The target is a phage head closure protein from Bacteroides.

Target sequence: MQAGQLKDIIEFEKRELITNEFNEQMIEYHKCLTTKAQVEYSSGSRAIENNEMVVNYSPTFNIRYYHNINETMRIKFNNQYYRIVSIQPFKQYQYKRIITELINE

Starting antibody Fv, numbered sequentially along each chain: VH: EVQLVESGGGLVQPGGSLRLSCAASGFTVSDYFIHWVRQAPGKGLEWVASIYASKSYTSYADSVKGRFTISADTSKNTAYLQMNSLRAEDTAVYYCARDSDDFDDDSQFTQEYWGQGTLVTVSS VL: DIQMTQSPSSLSASVGDRVTITCRASQSINFLLAWYQQKPGKAPKLLIYSASSLQSGVPSRFSGSRSGTDFTLTISSLQPEDFATYYCQQTYNTPSTFGQGTKVEIK

Folding the sequences together gives this model.
Amino acid sequence: MQAGQLKDIIEFEKRELITNEFNEQMIEYHKCLTTKAQVEYSSGSRAIENNEMVVNYSPTFNIRYYHNINETMRIKFNNQYYRIVSIQPFKQYQYKRIITELINE
Amino acid sequence: EVQLVESGGGLVQPGGSLRLSCAASGFTVSDYFIHWVRQAPGKGLEWVASIYASKSYTSYADSVKGRFTISADTSKNTAYLQMNSLRAEDTAVYYCARDSDDFDDDSQFTQEYWGQGTLVTVSS
Amino acid sequence: DIQMTQSPSSLSASVGDRVTITCRASQSINFLLAWYQQKPGKAPKLLIYSASSLQSGVPSRFSGSRSGTDFTLTISSLQPEDFATYYCQQTYNTPSTFGQGTKVEIK
Repeated sequence: MQAGQLKDIIEFEKRELITNEFNEQMIEYHKCLTTKAQVEYSSGSRAIENNEMVVNYSPTFNIRYYHNINETMRIKFNNQYYRIVSIQPFKQYQYKRIITELINE
Repeated sequence: EVQLVESGGGLVQPGGSLRLSCAASGFTVSDYFIHWVRQAPGKGLEWVASIYASKSYTSYADSVKGRFTISADTSKNTAYLQMNSLRAEDTAVYYCARDSDDFDDDSQFTQEYWGQGTLVTVSS
Repeated sequence: DIQMTQSPSSLSASVGDRVTITCRASQSINFLLAWYQQKPGKAPKLLIYSASSLQSGVPSRFSGSRSGTDFTLTISSLQPEDFATYYCQQTYNTPSTFGQGTKVEIK
């Protein structure tokens, strides 16, 4: 493992169920971890939709292995939110690789 | 070598504004986390705000959100804390601090370098 | 917010004593905890980072340890220059939070 590879800052938010003033259950996200990360962008993936070629960018975040995170959390980075698609262990390098996609709302 | 010098503190009335400066030397201010940490008289330390300018990251304590703005000016190698709508409970010594070097991936948000502080007194 | 509870709030000790200060986190923070020393009128000084790693230039009589969410700062043989206030800080999440401090005084 090379020291100093984690140059970016990301925030993890966990999902919590709350009851609003109208007695309805709602989902809120609350920041639960702020940590250093390496951000990697894929070159883009190609997809065909409605006979058009669409290029998708999907950031990957590398963090230290010892962080307790799960796929129900989301990541905030550069004022954008990312859904966690998968978490891949790189135990021999003591990293986790997090595959994400942008949350468009 | 690494130095942080705070300035801009003083006496201000409730509801007023002040801008604190943190002049940095020995490093480029935008390349490190810069923090403002305050200490009310006779009390403990309270984190206020942080900026990592080259990564477009800022974070604020809930007690100051919406009232305080942290920023950095790389051409002057200086970080700022703009404090608006000041309250009596904002009275404190304000320290500017820099994180440890980035090459240790396990040491996050630890303040190795500190200025000597600047006093802000909010009193009518 | 993650609350950090220090104990004791103050203690009296003599030069040569072994001093132990405890900090408890309100939730898991892994090992992401720092210890600072502060003398009156001075800025805080970093002693320990990542629960147990000694900052460069800090005497080896200072050590840190972790058991779950309980963290301990130990001074193995107190020296005259160690009379100060000590703070723990969680470095797991923002807002970063400090314990309320432990004042170590001359007996």

All structures and binding effects here are computed estimates, untested by experiment.

## Trial 1: VH 33 and 108

Q: VH Phe33 in CDR-H1 rests on target Ile9, while VH Gln108 in CDR-H3 hydrogen-bonds along target Thr34, Thr35 and Lys36. What follows from swapping Phe33 to Leu and Gln108 to Thr?

A: The pair is predicted to improve binding and becomes the incumbent, the design to beat. Leu33 only grazes Ile9, Thr108 lies against Lys36, and VH Asp105 now meets target Arg64. Smaller side chains may let CDR-H3 settle differently, though neither swap can take sole credit.

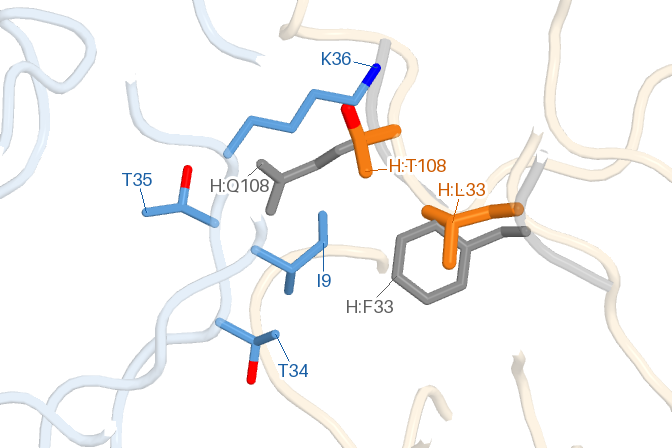
VH Phe33 to Leu and Gln108 to Thr, with old side chains gray, new ones orange, and target Ile9 and Thr34 to Lys36 blue. Dashes in these pictures mark polar contacts in a single prediction; some don't hold up in repeat predictions, and the text doesn't count them.

## Trial 2: VH 106 and 108

Q: In CDR-H3, VH Asp106 forms a salt bridge with target Arg64 and hydrogen-bonds to target Tyr66, while VH Thr108 touches target Lys36. How do Asp106 to Phe and Thr108 to Glu fare?

A: They underperform in silico. Glu108 hydrogen-bonds to target Thr35 and Tyr66, but Phe106 finds no lasting partner. The lost charge pairing is a plausible cause.

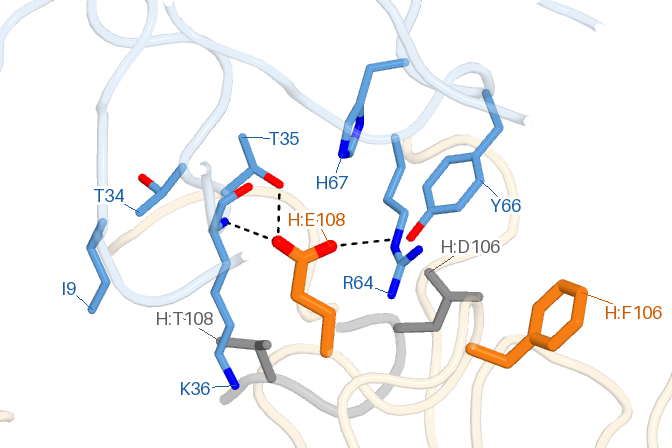
VH Asp106 to Phe and Thr108 to Glu, with target Thr35, Lys36, Arg64 and Tyr66.

## Trial 3: VH 57 and 105

Q: VH Tyr57 in CDR-H2 leans on target Ile9, and VH Asp105 in CDR-H3 on target Lys36 and Arg64. What about Tyr57 to Ile with Asp105 to Asn?

A: The variant is predicted to bind far worse. It yields no reliable docked structure to inspect, so losing the ring, the negative charge or both could be responsible.

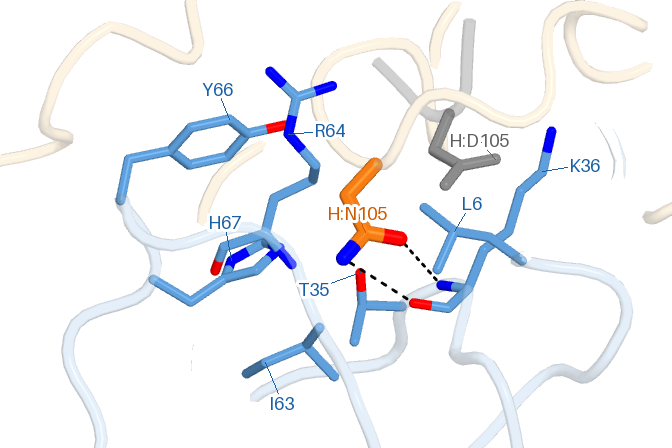
VH Asp105 to Asn, with target Leu6, Lys36, Arg64 and Tyr66.

## Trial 4: VL 94

Q: VL Thr94 in CDR-L3 hydrogen-bonds to target Lys31 and Thr34. What does Thr94 to Arg do?

A: It is predicted to impair binding. Arg94 forms a salt bridge with target Glu11 but sits close to the positive Lys31. Repulsion and lost threonine hydrogen bonds may outweigh the gain.

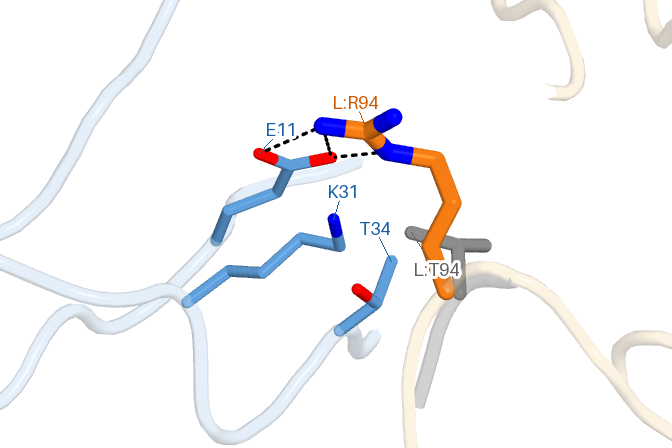
VL Thr94 to Arg, with target Glu11, Lys31 and Thr34.

## Trial 5: VL 31 and 94

Q: VL Phe31 in CDR-L1 presses against target Tyr66, and VL Thr94 still bonds to target Lys31 and Thr34. How do Phe31 to Asp and Thr94 to Asp compare with the incumbent?

A: Together they are predicted to be very harmful. Asp94 pairs with Lys31 but lets go of Thr34, and Asp31 loses Tyr66. The salt bridge from VH Asp106 to target Arg64 also disappears. The new charge pair seems poor compensation.

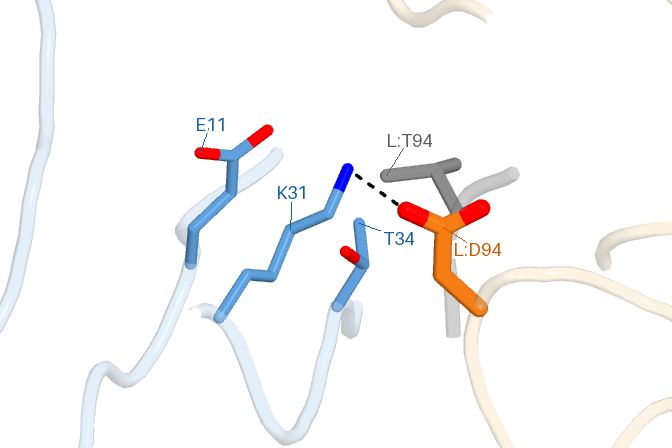
VL Thr94 to Asp, with target Glu11, Lys31 and Thr34.

## Trial 6: VH 56

Q: VH Ser56 in CDR-H2 makes no persistent contact with the target. What comes of Ser56 to Lys?

A: The swap is predicted to be harmless but no help, so the incumbent stays. Lys56 finds no partner either, which probably explains the tolerance.

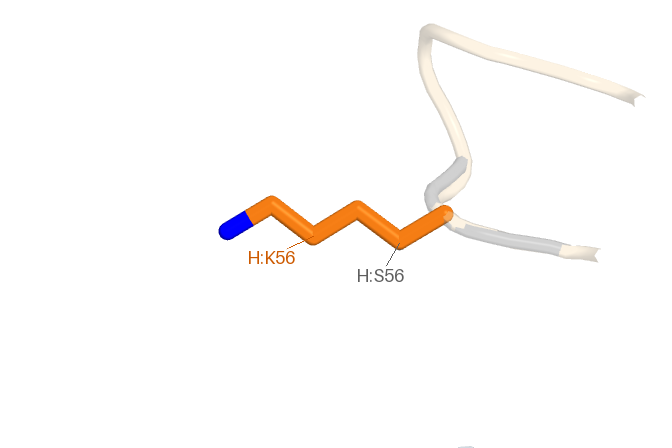
VH Ser56 to Lys, with no target residue near enough to draw.

## Trial 7: VH 106

Q: VH Asp106 engages target Arg64 and Tyr66. What happens with Asp106 to Val alone?

A: It underperforms badly in silico, and no dependable binding pose emerges. Like phenylalanine, valine can neither balance arginine's charge nor accept tyrosine's hydrogen bond, suggesting that the carboxylate matters.

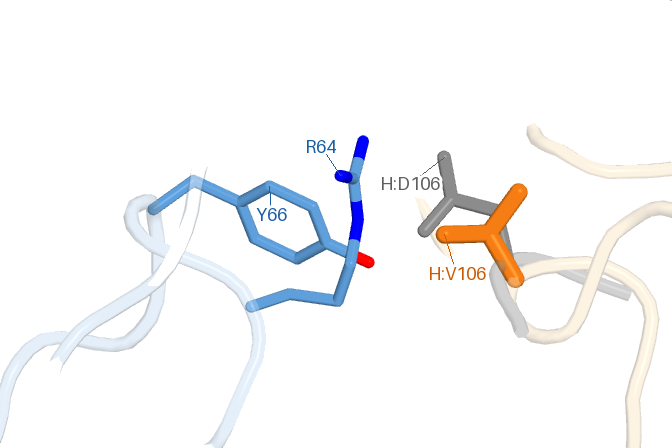
VH Asp106 to Val, laid onto the earlier design's pose, with target Arg64 and Tyr66.

## Trial 8: VL 94

Q: VL Thr94 bonds to target Lys31 and Thr34 through both side chain and backbone. How does Thr94 to Trp fare?

A: It outperforms the incumbent in silico and replaces it. Trp94 gives up Lys31 but lies against Thr34, with a hydrogen bond between their backbones. The pose shifts, bringing VH Phe109 onto target Thr35 and Lys36, and VL Asn30 onto target Tyr66. A broad, uncharged ring may suit this strand, although the repositioning could matter as much.

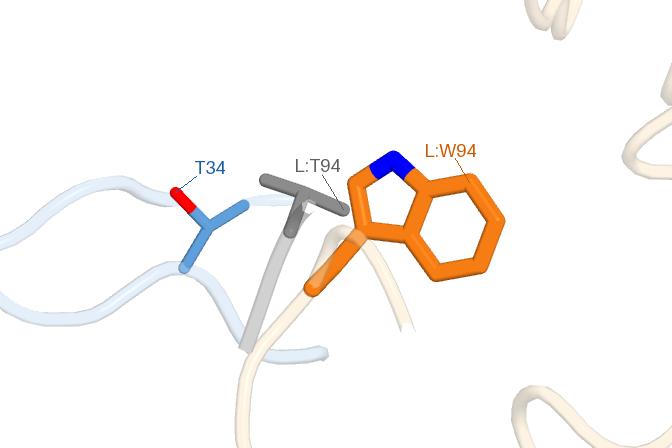
VL Thr94 to Trp beside target Thr34, with the old binder laid onto the new pose.

## Trial 9: VH 33 and 102

Q: VH Leu33 now sits against target Ile9, and VH Asp102 in CDR-H3 brushes target Gly4. What is the effect of Leu33 to Val with Asp102 to Lys?

A: The pair is predicted to impair binding severely. Neither new residue keeps hold of the target. Valine may be too short to reach Ile9, and lysine may be unwelcome on a loop facing positive target residues.

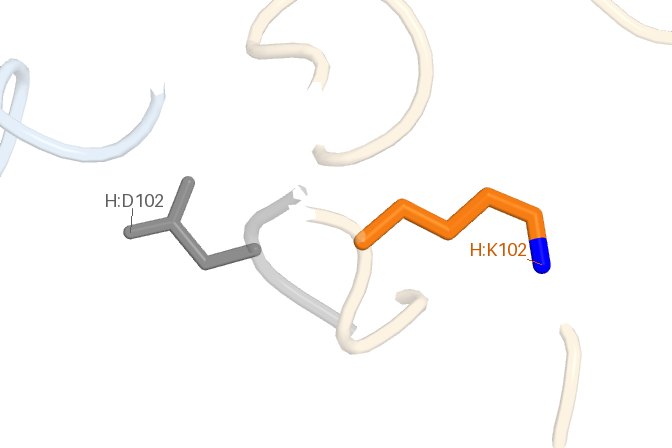
VH Asp102 to Lys, with the old binder laid onto the new pose and no target residue near enough to draw.

## Trial 10: VH 105

Q: VH Asp105 nestles among target Gly4, Leu6 and Arg64, hydrogen-bonding to target Tyr95 and the backbone of target Gln5 and Leu6. Where does Asp105 to Ser lead?

A: The design is predicted to bind much worse. Ser105 retains only the contact with Arg64. A short, neutral hydroxyl probably cannot replace a carboxylate's hydrogen-bond network, and the earlier asparagine also lacked that charge.

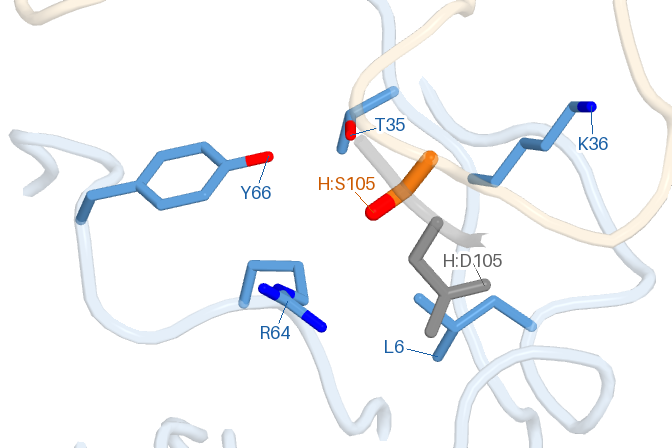
VH Asp105 to Ser, with the old binder laid onto the new pose, near target Leu6, Lys36 and Arg64.

## Trial 11: VL 93

Q: VL Asn93 in CDR-L3 touches target Leu33 and hydrogen-bonds to the backbone of target Cys32 and Thr34. What does Asn93 to Ala bring?

A: This swap is predicted to be very harmful. Ala93 merely skims Leu33 and Thr34. An amide can both donate and accept hydrogen bonds along a strand's edge, and a methyl group's inability to do so likely explains the drop.

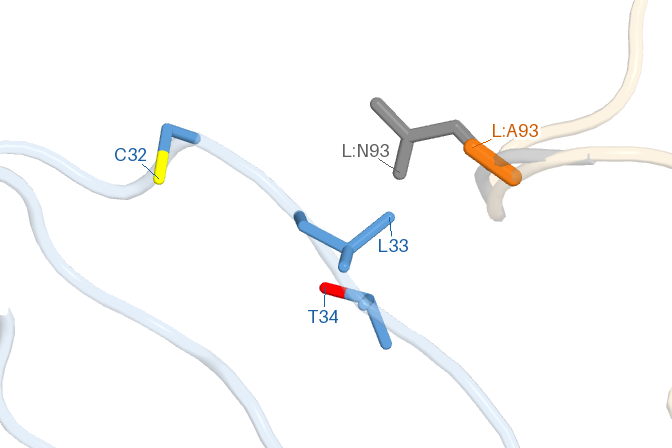
VL Asn93 to Ala, with target Cys32, Leu33 and Thr34.

## Trial 12: VH 57 and 103

Q: VH Tyr57 rests on target Ile9, and VH Phe103 in CDR-H3 grazes target Ala3. How do Tyr57 to Phe and Phe103 to Met turn out?

A: They are predicted to be helpful, and both enter the incumbent. Phe57 stays on Ile9, while Met103 lightly touches the target from Met1 to Gly4. VH Asp101 gains salt bridges to target Lys7 and Lys36. Flexible methionine may let the loop reach them, but the swaps' contributions cannot be separated.

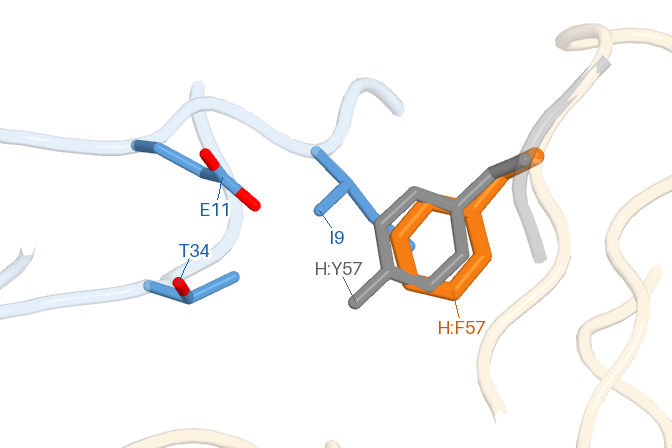
VH Tyr57 to Phe, with target Ile9, Glu11 and Thr34.

## Trial 13: VH 57

Q: VH Phe57 lies against target Ile9. What about Phe57 to Ile?

A: It is predicted to bind far worse. Ile57 still reaches Ile9, so that contact alone does not explain the result. VH Asp101 loses its salt bridges, though VH Asp102 picks up target Lys7. A flat ring, tyrosine's or phenylalanine's, may seat the binder better than a branched chain.

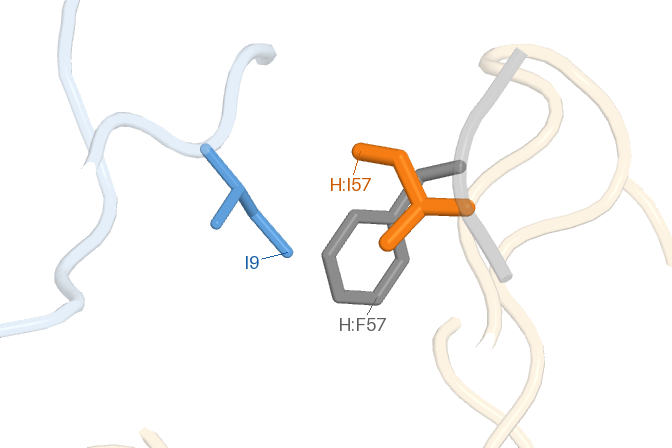
VH Phe57 to Ile, with target Ile9.

## Trial 14: VH 109 and VL 31

Q: VH Phe109 in CDR-H3 covers target Thr35 and Lys36, and VL Phe31 meets target Tyr66. What follows from Phe109 to Tyr with Phe31 to Asn?

A: The combination underperforms heavily in silico. Tyr109 trades its packing for a hydrogen bond to Thr35, Asn31 leaves Tyr66, and VH Asp101 loses its salt bridges. Added polarity at either site may spoil a close nonpolar fit.

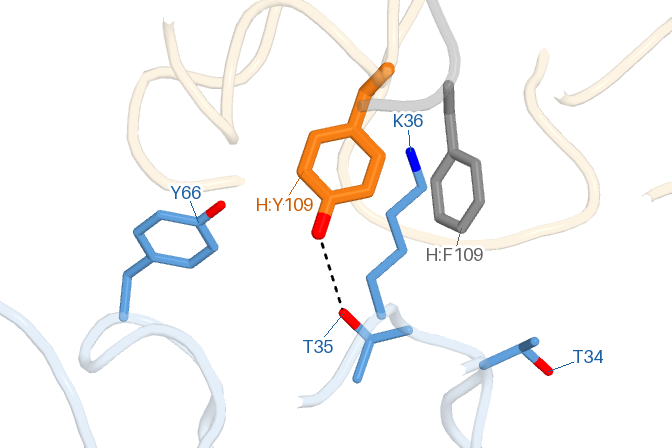
VH Phe109 to Tyr, with target Thr34, Thr35, Lys36 and Tyr66.

## Trial 15: VL 31 and 93

Q: VL Phe31 touches target Tyr66, and VL Asn93 bonds to the backbone of target Cys32 and Thr34. How do Phe31 to Met and Asn93 to Phe fare?

A: They are predicted to impair binding greatly. Met31 keeps Tyr66, but Phe93 only brushes Cys32, and the pose shifts. Given the alanine result, the missing amide is the likelier cause.

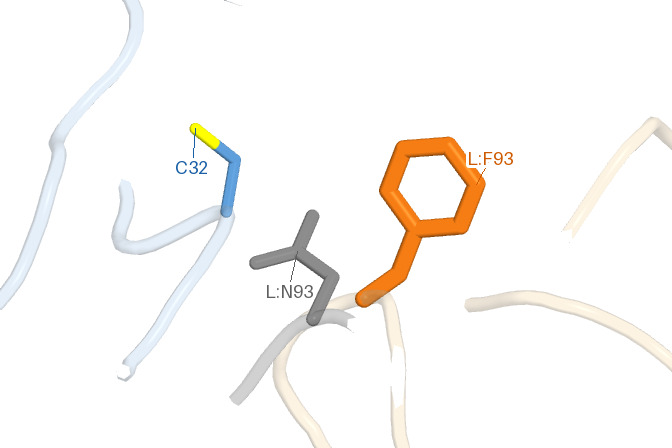
VL Asn93 to Phe beside target Cys32, with the old binder laid onto the new pose.

## The resulting design

The best design is the incumbent from trial 12, predicted to bind far better than the start. It carries VH Leu33, Phe57, Met103 and Thr108, plus VL Trp94.

Final sequence: VH: EVQLVESGGGLVQPGGSLRLSCAASGFTVSDYLIHWVRQAPGKGLEWVASIYASKSFTSYADSVKGRFTISADTSKNTAYLQMNSLRAEDTAVYYCARDSDDMDDDSTFTQEYWGQGTLVTVSS VL: DIQMTQSPSSLSASVGDRVTITCRASQSINFLLAWYQQKPGKAPKLLIYSASSLQSGVPSRFSGSRSGTDFTLTISSLQPEDFATYYCQQTYNWPSTFGQGTKVEIK

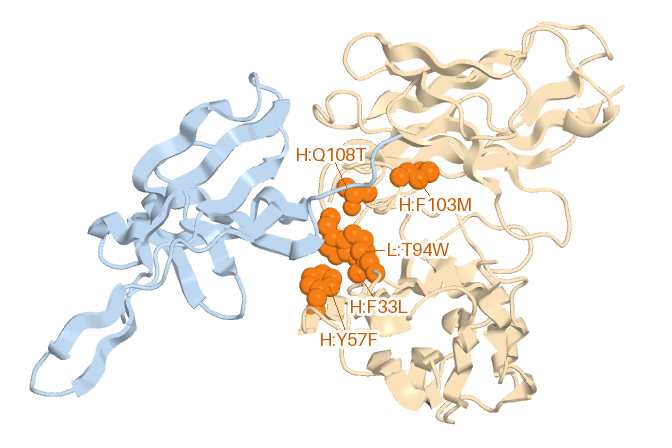
The final complex, with the target pale blue, the binder pale orange and changed side chains as orange spheres.

## What this target wants

The predictions favor an acidic CDR-H3: VH Asp105 against the target's N-terminal backbone and Tyr95, VH Asp106 at target Arg64 and Tyr66, and VH Asp101 reaching target Lys7 and Lys36. Along target Cys32 to Thr34, they favor the amide of VL Asn93 and the large neutral ring of VL Trp94.

At target Ile9, they prefer an aromatic residue at VH 57. With less certainty, since these changed only in pairs, they favor VH Leu33 there too, VH Thr108 and Phe109 by target Lys36, and VL Phe31 on target Tyr66.

They disfavor neutralizing VH 105 or 106, putting nonpolar side chains at VL 93, charging VL 94 and placing isoleucine at VH 57. A new salt bridge is no guarantee of better predicted binding when established contacts are lost.